# Reading a nanobody interface, swap by swap

The target is a gliding motility regulatory protein from Variovorax, or possibly one domain of it, and the binder is a 118-residue nanobody. All structures and binding outcomes here are computed, not measured.

Target sequence: MTNEPPSSAQQQRKLRVLLVEDDADTLATTLGLLEAMGHWATGVRSAEAAIARFFEGAFDIVMVDIGLPALSGRDFAERLLRDHRVPIVFVTGQAEPAEAMPGTEWLRKPYAVEQLAEVLERSTAQ

Starting design: ELQLVESGGGLVQAGGSLTVSCAASGFTLSDGITGWSRQAPGKERELVAYIDLLGEPHYEDTVKGRFTISRDNAKNTLYLQMNSLKPEDTAMYYCARSDVDGTIKTYWGQGTQVTVSG

Predicted complex (target, then binder):
């Protein structure tokens, strides 16, 4: 910890986040966390709702729970990445799979605020 | 076959207004998500506004309150009414439509130039 103000590399730009989470309480909590971090966050409760809300250039990053009940978060991410270059973070309570999907990051539950901040910065760098 | 054709661009004075249009053929605009993006010289394309599948408009902060997106389903045409134009609004404006089925593919028009002077 330093007495200096944060460097320009530590001042995360304001991100437009699409959050896909079927549990209403978790969705509300995570939206609040993202907003407290200075981001714009849009929450939907299914992959189908995410498809109905997604538009090229509208979001800087997508956070998706891998265990969605109907169309899985993995299936949604595969469809999205076929024609779009948006960073995707999977949120899961399970261990990361042995074969990572290119263009994605993983965030294991439970996570600290710092872990969320790091993954957002790493996924949207450059 | 599938086409998006923008029109209505031109030269306008700062503080003025302009409406650009996007006529679609080969598909129905209301069956997908439709919107406008713009690209200024030397910059990346950026979102301006879009209408989601529920019909709700969404705007980037820099244009909110000045621009209005609308769609005429009978004419299969998307509009962007731009008011209180500023020199930084100068860009090529592109119409886009995204499928909402399993492909999530985006289709783009050729663009129409908007130039704001003064």
């Amino acid at each position: 910890m330093t007495n200096e103000p944060p460097s320009s590399a530590q001042q995360q730009r304001k991100l437009r986040v699409l959050l896909v989470e079927d549990d209403a309480d978790t969705l509300a909590t995570t939206l609040g966390l993202l907003e407290a971090m200075g981001h714009w966050a849009t929450g939907v409760r299914s992959a189908e709702a995410a498809i109905a809300r997604f538009f090229e250039g509208a979001f800087d990053i997508v956070m998706v729970d891998i265990g969605l009940p109907a169309l899985s978060g993995r299936d949604f991410a595969e469809r999205l990445l076929r024609d779009h270059r948006v960073p995707i973070v999977f949120v899961t309570g399970q261990a990361e799979p042995a074969e990572a999907m290119p263009g994605t990051e993983w965030l294991r539950k439970p996570y600290a605020v710092e872990q969320l901040a790091e993954v957002l910065e790493r996924s949207t760098a450059q | 076959e599938l086409q998006l054709v923008e029109s209505g661009g031109g030269l306008v004075q700062a503080g003025g207004s302009l409406t650009v249009s996007c006529a679609a053929s080969g598909f129905t605009l209301s069956d997908g998500i439709t919107g406008w993006s713009r690209q200024a010289p030397g910059k990346e394309r950026e979102l301006v506004a879009y209408i989601d599948l529920l019909g709700e408009p969404h705007y980037e902060d820099t244009v909110k309150g000045r621009f209005t997106i609308s769609r005429d389903n009978a004419k299969n045409t998307l509009y962007l009414q731009m008011n209180s134009l500023k020199p930084e609004d100068t860009a090529m404006y592109y119409c886009a439509r995204s499928d909402v089925d399993g492909t999530i593919k985006t289709y783009w028009g050729q663009g129409t130039q908007v130039t704001v002077s003064g």

Numbering runs sequentially along each chain and follows no antibody scheme. Swaps always refer to the binder.

The starting design sits on the target using all three CDR loops and part of its framework. Binder I33, L47, Y50, A96 and S98 gather around F55 in a target loop, while CDR2 hydrogen-bonds to the neighboring helix at target A52 and R53. In CDR3, I104 rests among target I51, F76, R79, L80 and H84. From the framework, E60 forms a salt bridge with target R16, and W108 leans on target E56.

Each candidate is made from, and compared with, the best design so far, called the working design.

## 1. T103Y + T106S

Both threonines lie in CDR3, where T103 grazes target D83 and T106 grazes target E56 and H84. In the prediction, this pair seems to hurt binding badly. No reliable pose emerges, and this candidate alone cannot tell us which swap is responsible. The starting design stays.

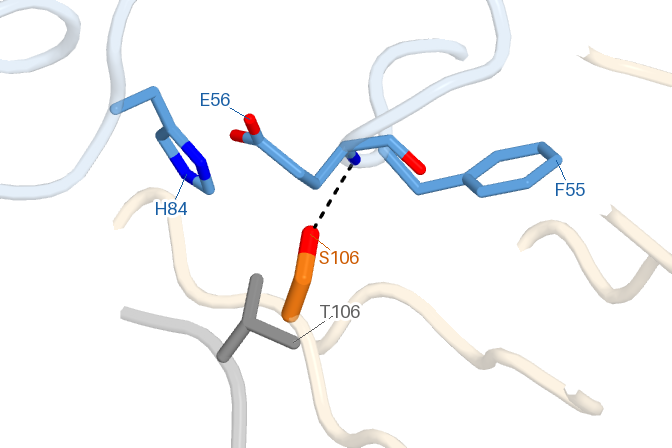
T106S near target F55, E56 and H84, with the old side chain in gray, the new one in orange and target residues in blue. Here and below, any dashes link polar atoms that lie close in one sampled model; some don't hold up in repeat predictions, and the text doesn't count them.

## 2. Y50W + S98V

Y50 in CDR2 hydrogen-bonds to the backbone and side chain of target R53 and lies against target F55 and A58. S98 in CDR3 also touches that phenylalanine. My read of the prediction is a probable large loss in affinity. The binder cannot be placed with confidence. Both replacements are bulkier and may crowd target F55, and neither is kept.

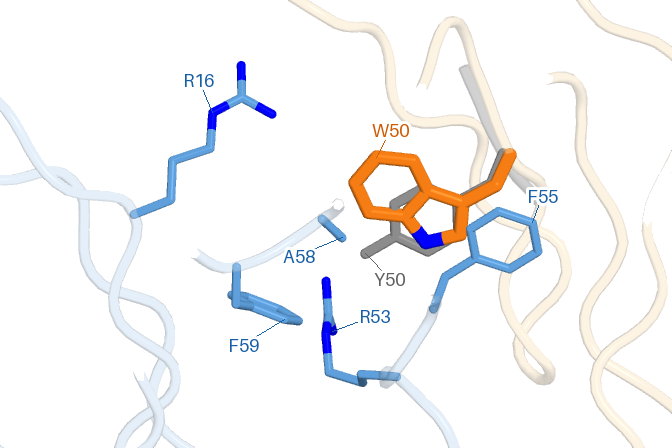
Y50W with target R16, R53, F55, A58 and F59.

## 3. T106S

This swap isolates the CDR3 threonine that brushes target E56 and H84. The resulting binder is predicted to fall far short of the working design, and is dropped. No convincing pose appears, so T106S could account for candidate 1 by itself. Such faint contacts do not explain the loss, though threonine's branched side chain may help hold the loop's shape.

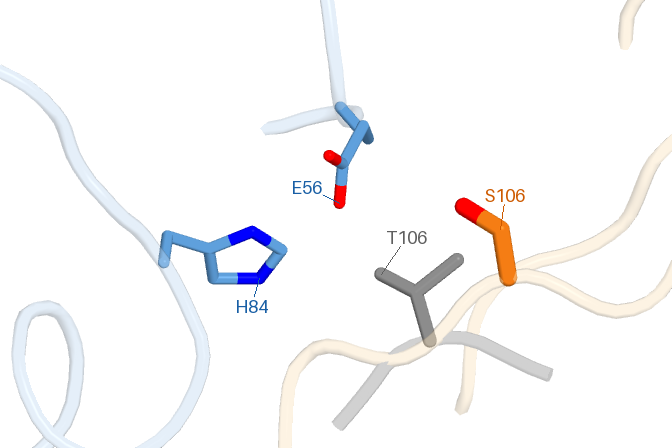
T106S beside target E56 and H84.

## 4. Y50F + T103P

Y50F removes the CDR2 hydroxyl that bonds to target R53, and T103P replaces the CDR3 residue that hardly reaches target D83. The modelled complex is likely tighter, and this becomes the working design.

F50 loses the hydrogen bonds but lies against target R53, F55 and A58, while P103 now meets target R82. Proline may steady CDR3 by restricting its backbone, but neither swap can be credited separately.

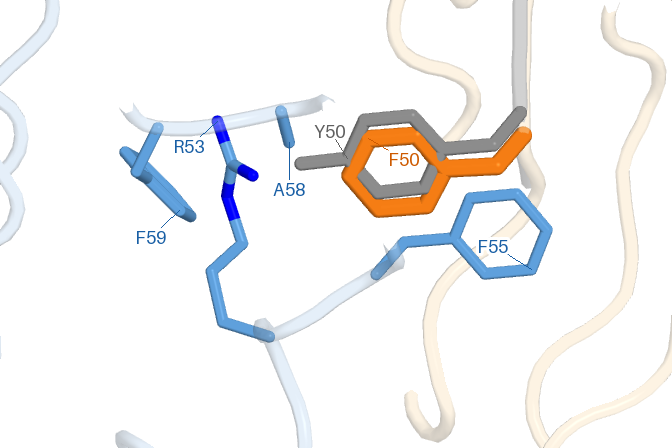
Y50F among target R53, F55, A58 and F59.

## 5. I104V + K105D

In CDR3, I104 nestles among target I51, R79, L80 and H84, with its backbone bonded to that histidine. K105 lies against target D83. Introducing these swaps sharply lowers predicted affinity, so both are discarded. There is no trustworthy pose to inspect. Valine may underfill the hydrophobic site, and aspartate may be repelled by target D83.

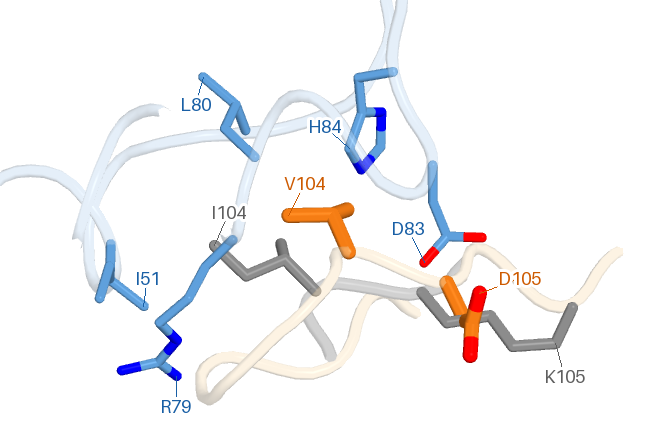
I104V + K105D laid onto the earlier design's pose, with target I51, R79, L80, D83 and H84.

## 6. F50Y + L53P

In CDR2, F50 contacts target R53, F55 and A58, while L53 touches target A52 and bonds to it backbone to backbone. With these swaps, computed affinity falls steeply, and the working design stands. The pose is unresolved. Tyrosine already fits position 50 in the starting design, so I suspect the proline, which constrains the loop and has no backbone NH to donate.

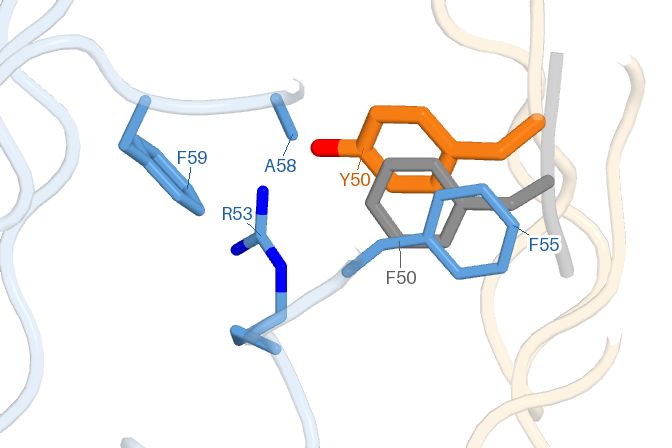
F50Y with target R53, F55, A58 and F59.

## 7. D52F + V100W

D52 in CDR2 rests against target R53, and V100 in CDR3 against target I51. This pair seems very damaging to predicted binding and is set aside. No dependable complex is found. The large rings may not fit, and D52F also removes a negative charge beside the target's arginine.

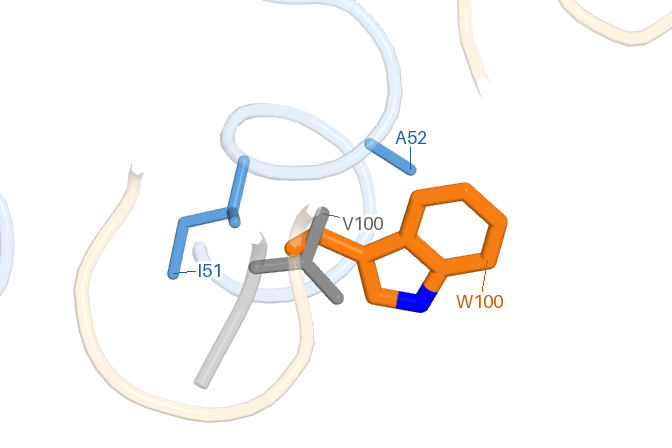
V100W next to target I51 and A52.

## 8. S98Y + I104L

Within CDR3, S98 now only skims target F55, and I104 sits among target I51, R79, L80 and H84. I read the computed result as probably a large loss in affinity, so nothing carries forward. Without a credible pose, the reasons are guesses. Tyrosine may be too large for position 98, or leucine's different branching may suit the site at 104 poorly.

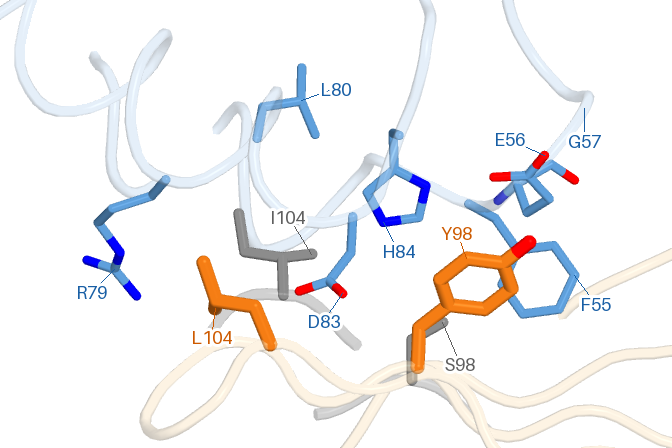
S98Y + I104L overlaid on the earlier design's pose, with target F55, E56, G57, R79, L80, D83 and H84.

## 9. G35Y + L53M

G35 in CDR1 lies just within reach of target F55, and L53 in CDR2 holds target A52 through packing and a backbone bond. This binder is expected to underperform the working design by a wide margin and is not kept. Its placement is uncertain. Glycine may leave room that a tyrosine would block, although the methionine could also contribute.

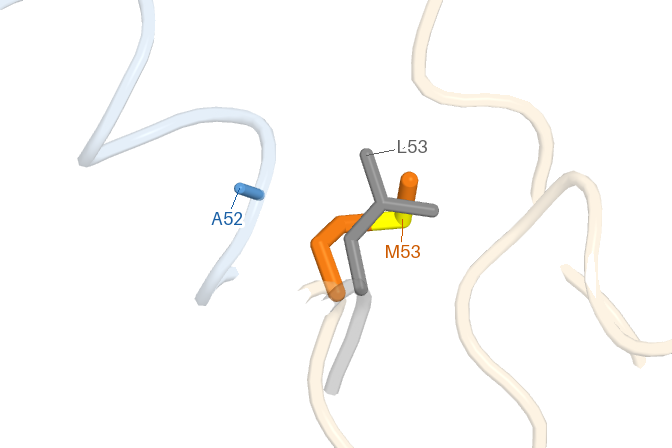
L53M laid onto the earlier design's pose beside target A52.

## 10. G35D

Here the only change is to the CDR1 glycine at the edge of target F55. The predicted complex is likely much looser, so glycine stays. No clear pose results. Together with candidate 9, this suggests little room for a side chain, and burying a charge beside an aromatic ring would probably add to the cost.

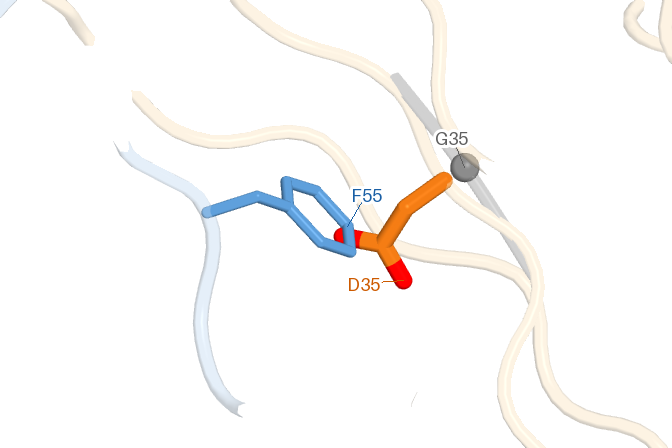
G35D overlaid on the earlier design's pose near target F55.

## 11. I33P + F50Y

I33 in CDR1 touches target A52 and F55, and F50 in CDR2 touches target R53, F55 and A58. Introducing the pair raises predicted affinity. It gives the new working design, which differs from the start by I33P + T103P.

P33 keeps the contact with target F55, and Y50 regains its hydrogen bonds to target R53. Elsewhere, binder T106 settles against target E56, while binder A96 leaves target F55. A stiffer CDR1, the restored hydroxyl or both may be helping.

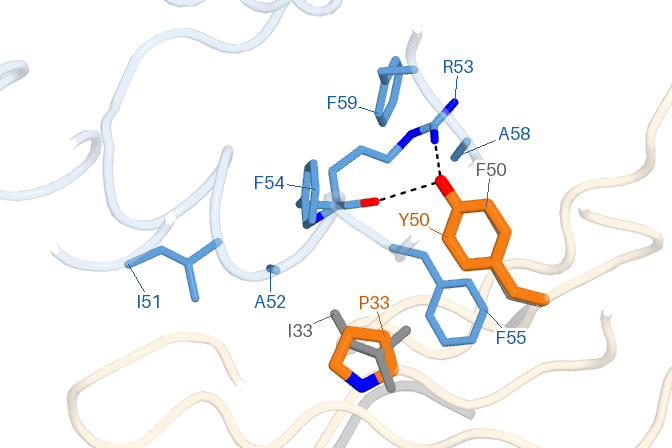
I33P + F50Y with target I51, A52, R53, F54, F55, A58 and F59.

## 12. Y50H + S98R

Y50 in CDR2 bonds to target R53 and covers target F55 and A58, while S98 in CDR3 lightly touches target F54 and F55. With these swaps, modelled affinity drops a long way, and the working design is unchanged.

H50 still bonds to target R53 and touches F55, but loses the arginine's backbone and target A58. R98 lies against target F54 and F55 and bonds to the backbones of target I51 and F54, and binder T106 gains a bond to target H84. New hydrogen bonds need not mean improvement: they may fail to repay the smaller ring at 50 or the cost of burying arginine.

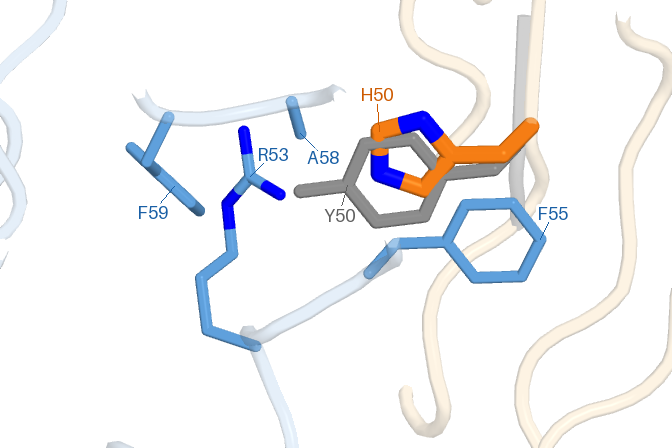
Y50H among target R53, F55, A58 and F59.

## 13. Y50F + D52L

Both CDR2 residues engage target R53, Y50 through hydrogen bonds and D52 through packing. Computationally, the pair seems to hurt binding, and it is left behind.

F50 keeps target F55 and A58, and L52 touches target R53. However, binder H58 lets go of that arginine, and binder L53 loses its backbone bond to target A52. New contacts from A96 to target F55 and from S98 to the target F54 backbone apparently do not compensate. Since Y50F is part of a predicted gain in candidate 4, the trouble may be D52L or the removal of both polar groups together.

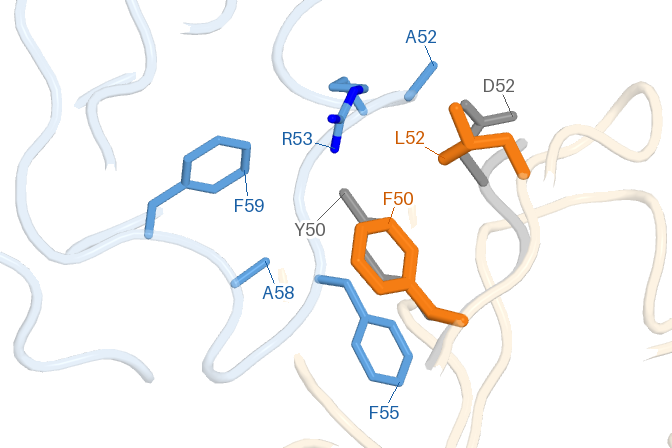
Y50F + D52L with target A52, R53, F55, A58 and F59.

## 14. L53I + I104F

L53 in CDR2 pairs its backbone with target A52. I104 in CDR3 fits against target I51, F76, R79 and L80, and its backbone bonds to target R79 and H84. The prediction points to a probable large loss in affinity, so neither swap stays.

I53 still touches target A52 but loses the backbone bond. F104 reaches target F54 and keeps the bond to H84, but gives up target R79. Target R53 also loses its bonds to Y50 and its packing with H58. Either change in shape may shift the binder out of register.

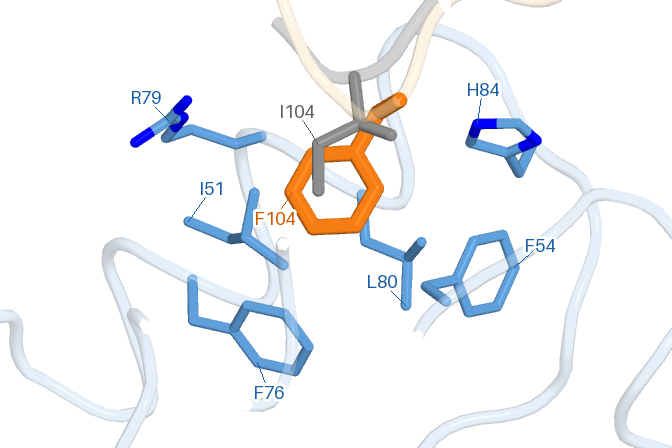
I104F among target I51, F54, F76, R79, L80 and H84.

## 15. Y50R

This single swap replaces the CDR2 tyrosine that spans target R53, F55 and A58. The binder is predicted to underperform the working design, so tyrosine remains.

R50 preserves the packing on target F55 and A58 and the bond to the target R53 backbone. The bond to that residue's side chain disappears, as does its contact with binder H58. Repulsion between the arginines is a plausible cause.

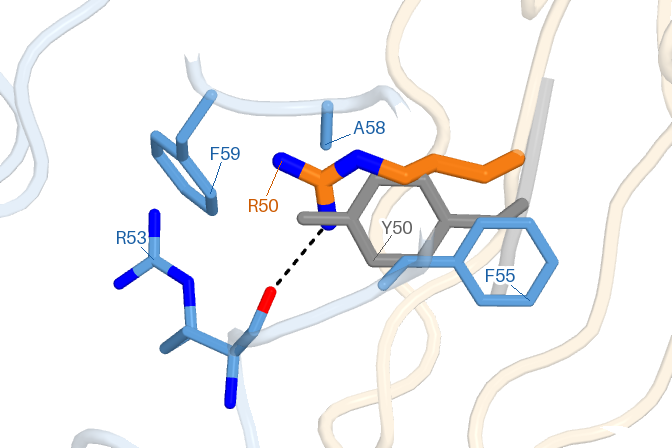
Y50R with target R53, F55, A58 and F59.

## 16. P103Y

P103 in CDR3 now makes only glancing contact with target R79, R82 and D83. The modelled complex with tyrosine is likely tighter, and the swap joins the working design.

Y103 lies along the target helix against E78, R79 and R82. Its broad ring probably covers the long side chains there better than proline can. This also supports blaming T106S in candidate 1, where Y103 first appears.

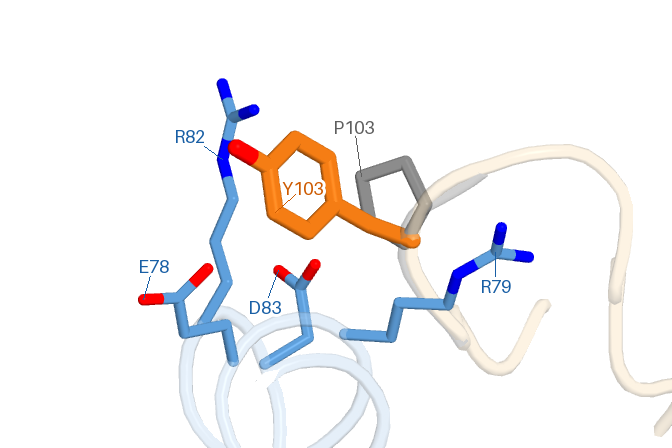
P103Y beside target E78, R79, R82 and D83.

## The final design and what the target wants

Candidate 16 is the best overall. It differs from the start by I33P + T103Y and is predicted to bind far better, with a confidently modelled interface.

Final sequence: ELQLVESGGGLVQAGGSLTVSCAASGFTLSDGPTGWSRQAPGKERELVAYIDLLGEPHYEDTVKGRFTISRDNAKNTLYLQMNSLKPEDTAMYYCARSDVDGYIKTYWGQGTQVTVSG

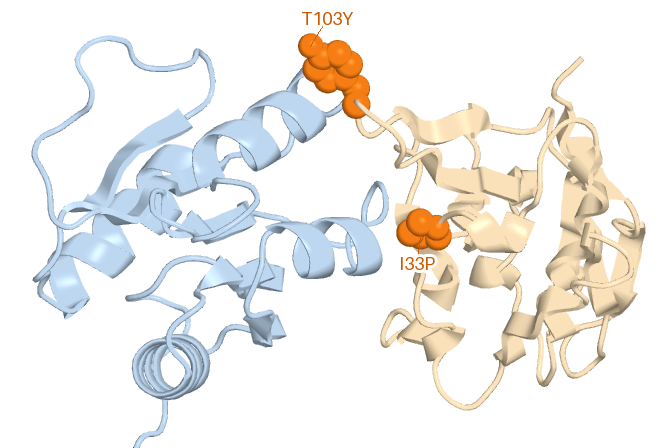
The whole final complex, with the target in pale blue, the binder in pale orange and the side chains that differ from the start as orange spheres.

The predictions favor a close but uncrowded fit around target F55, supplied by binder P33, L47 and Y50, with small residues retained at 35 and 98. Around target R53 they favor a polar CDR2 containing Y50, D52 and H58, with L53 keeping its backbone bond to target A52. Position 50 appears to want a six-membered aromatic ring, since tyrosine and phenylalanine each occur in an improved candidate.

In CDR3, the predictions favor tyrosine at 103 against the target helix, isoleucine at 104 in the site by target I51 and L80, and threonine at 106. Binder K105 beside target D83, E60 beside target R16 and W108 on target E56 round out the interface, though none is tested alone.

The clearest things to avoid, each predicted to weaken binding by itself, are aspartate at 35, arginine at 50 and serine at 106. Extra bulk near target F55 and reshaped side chains at binder 53 or 104 also look unfavorable, but that evidence comes from paired swaps.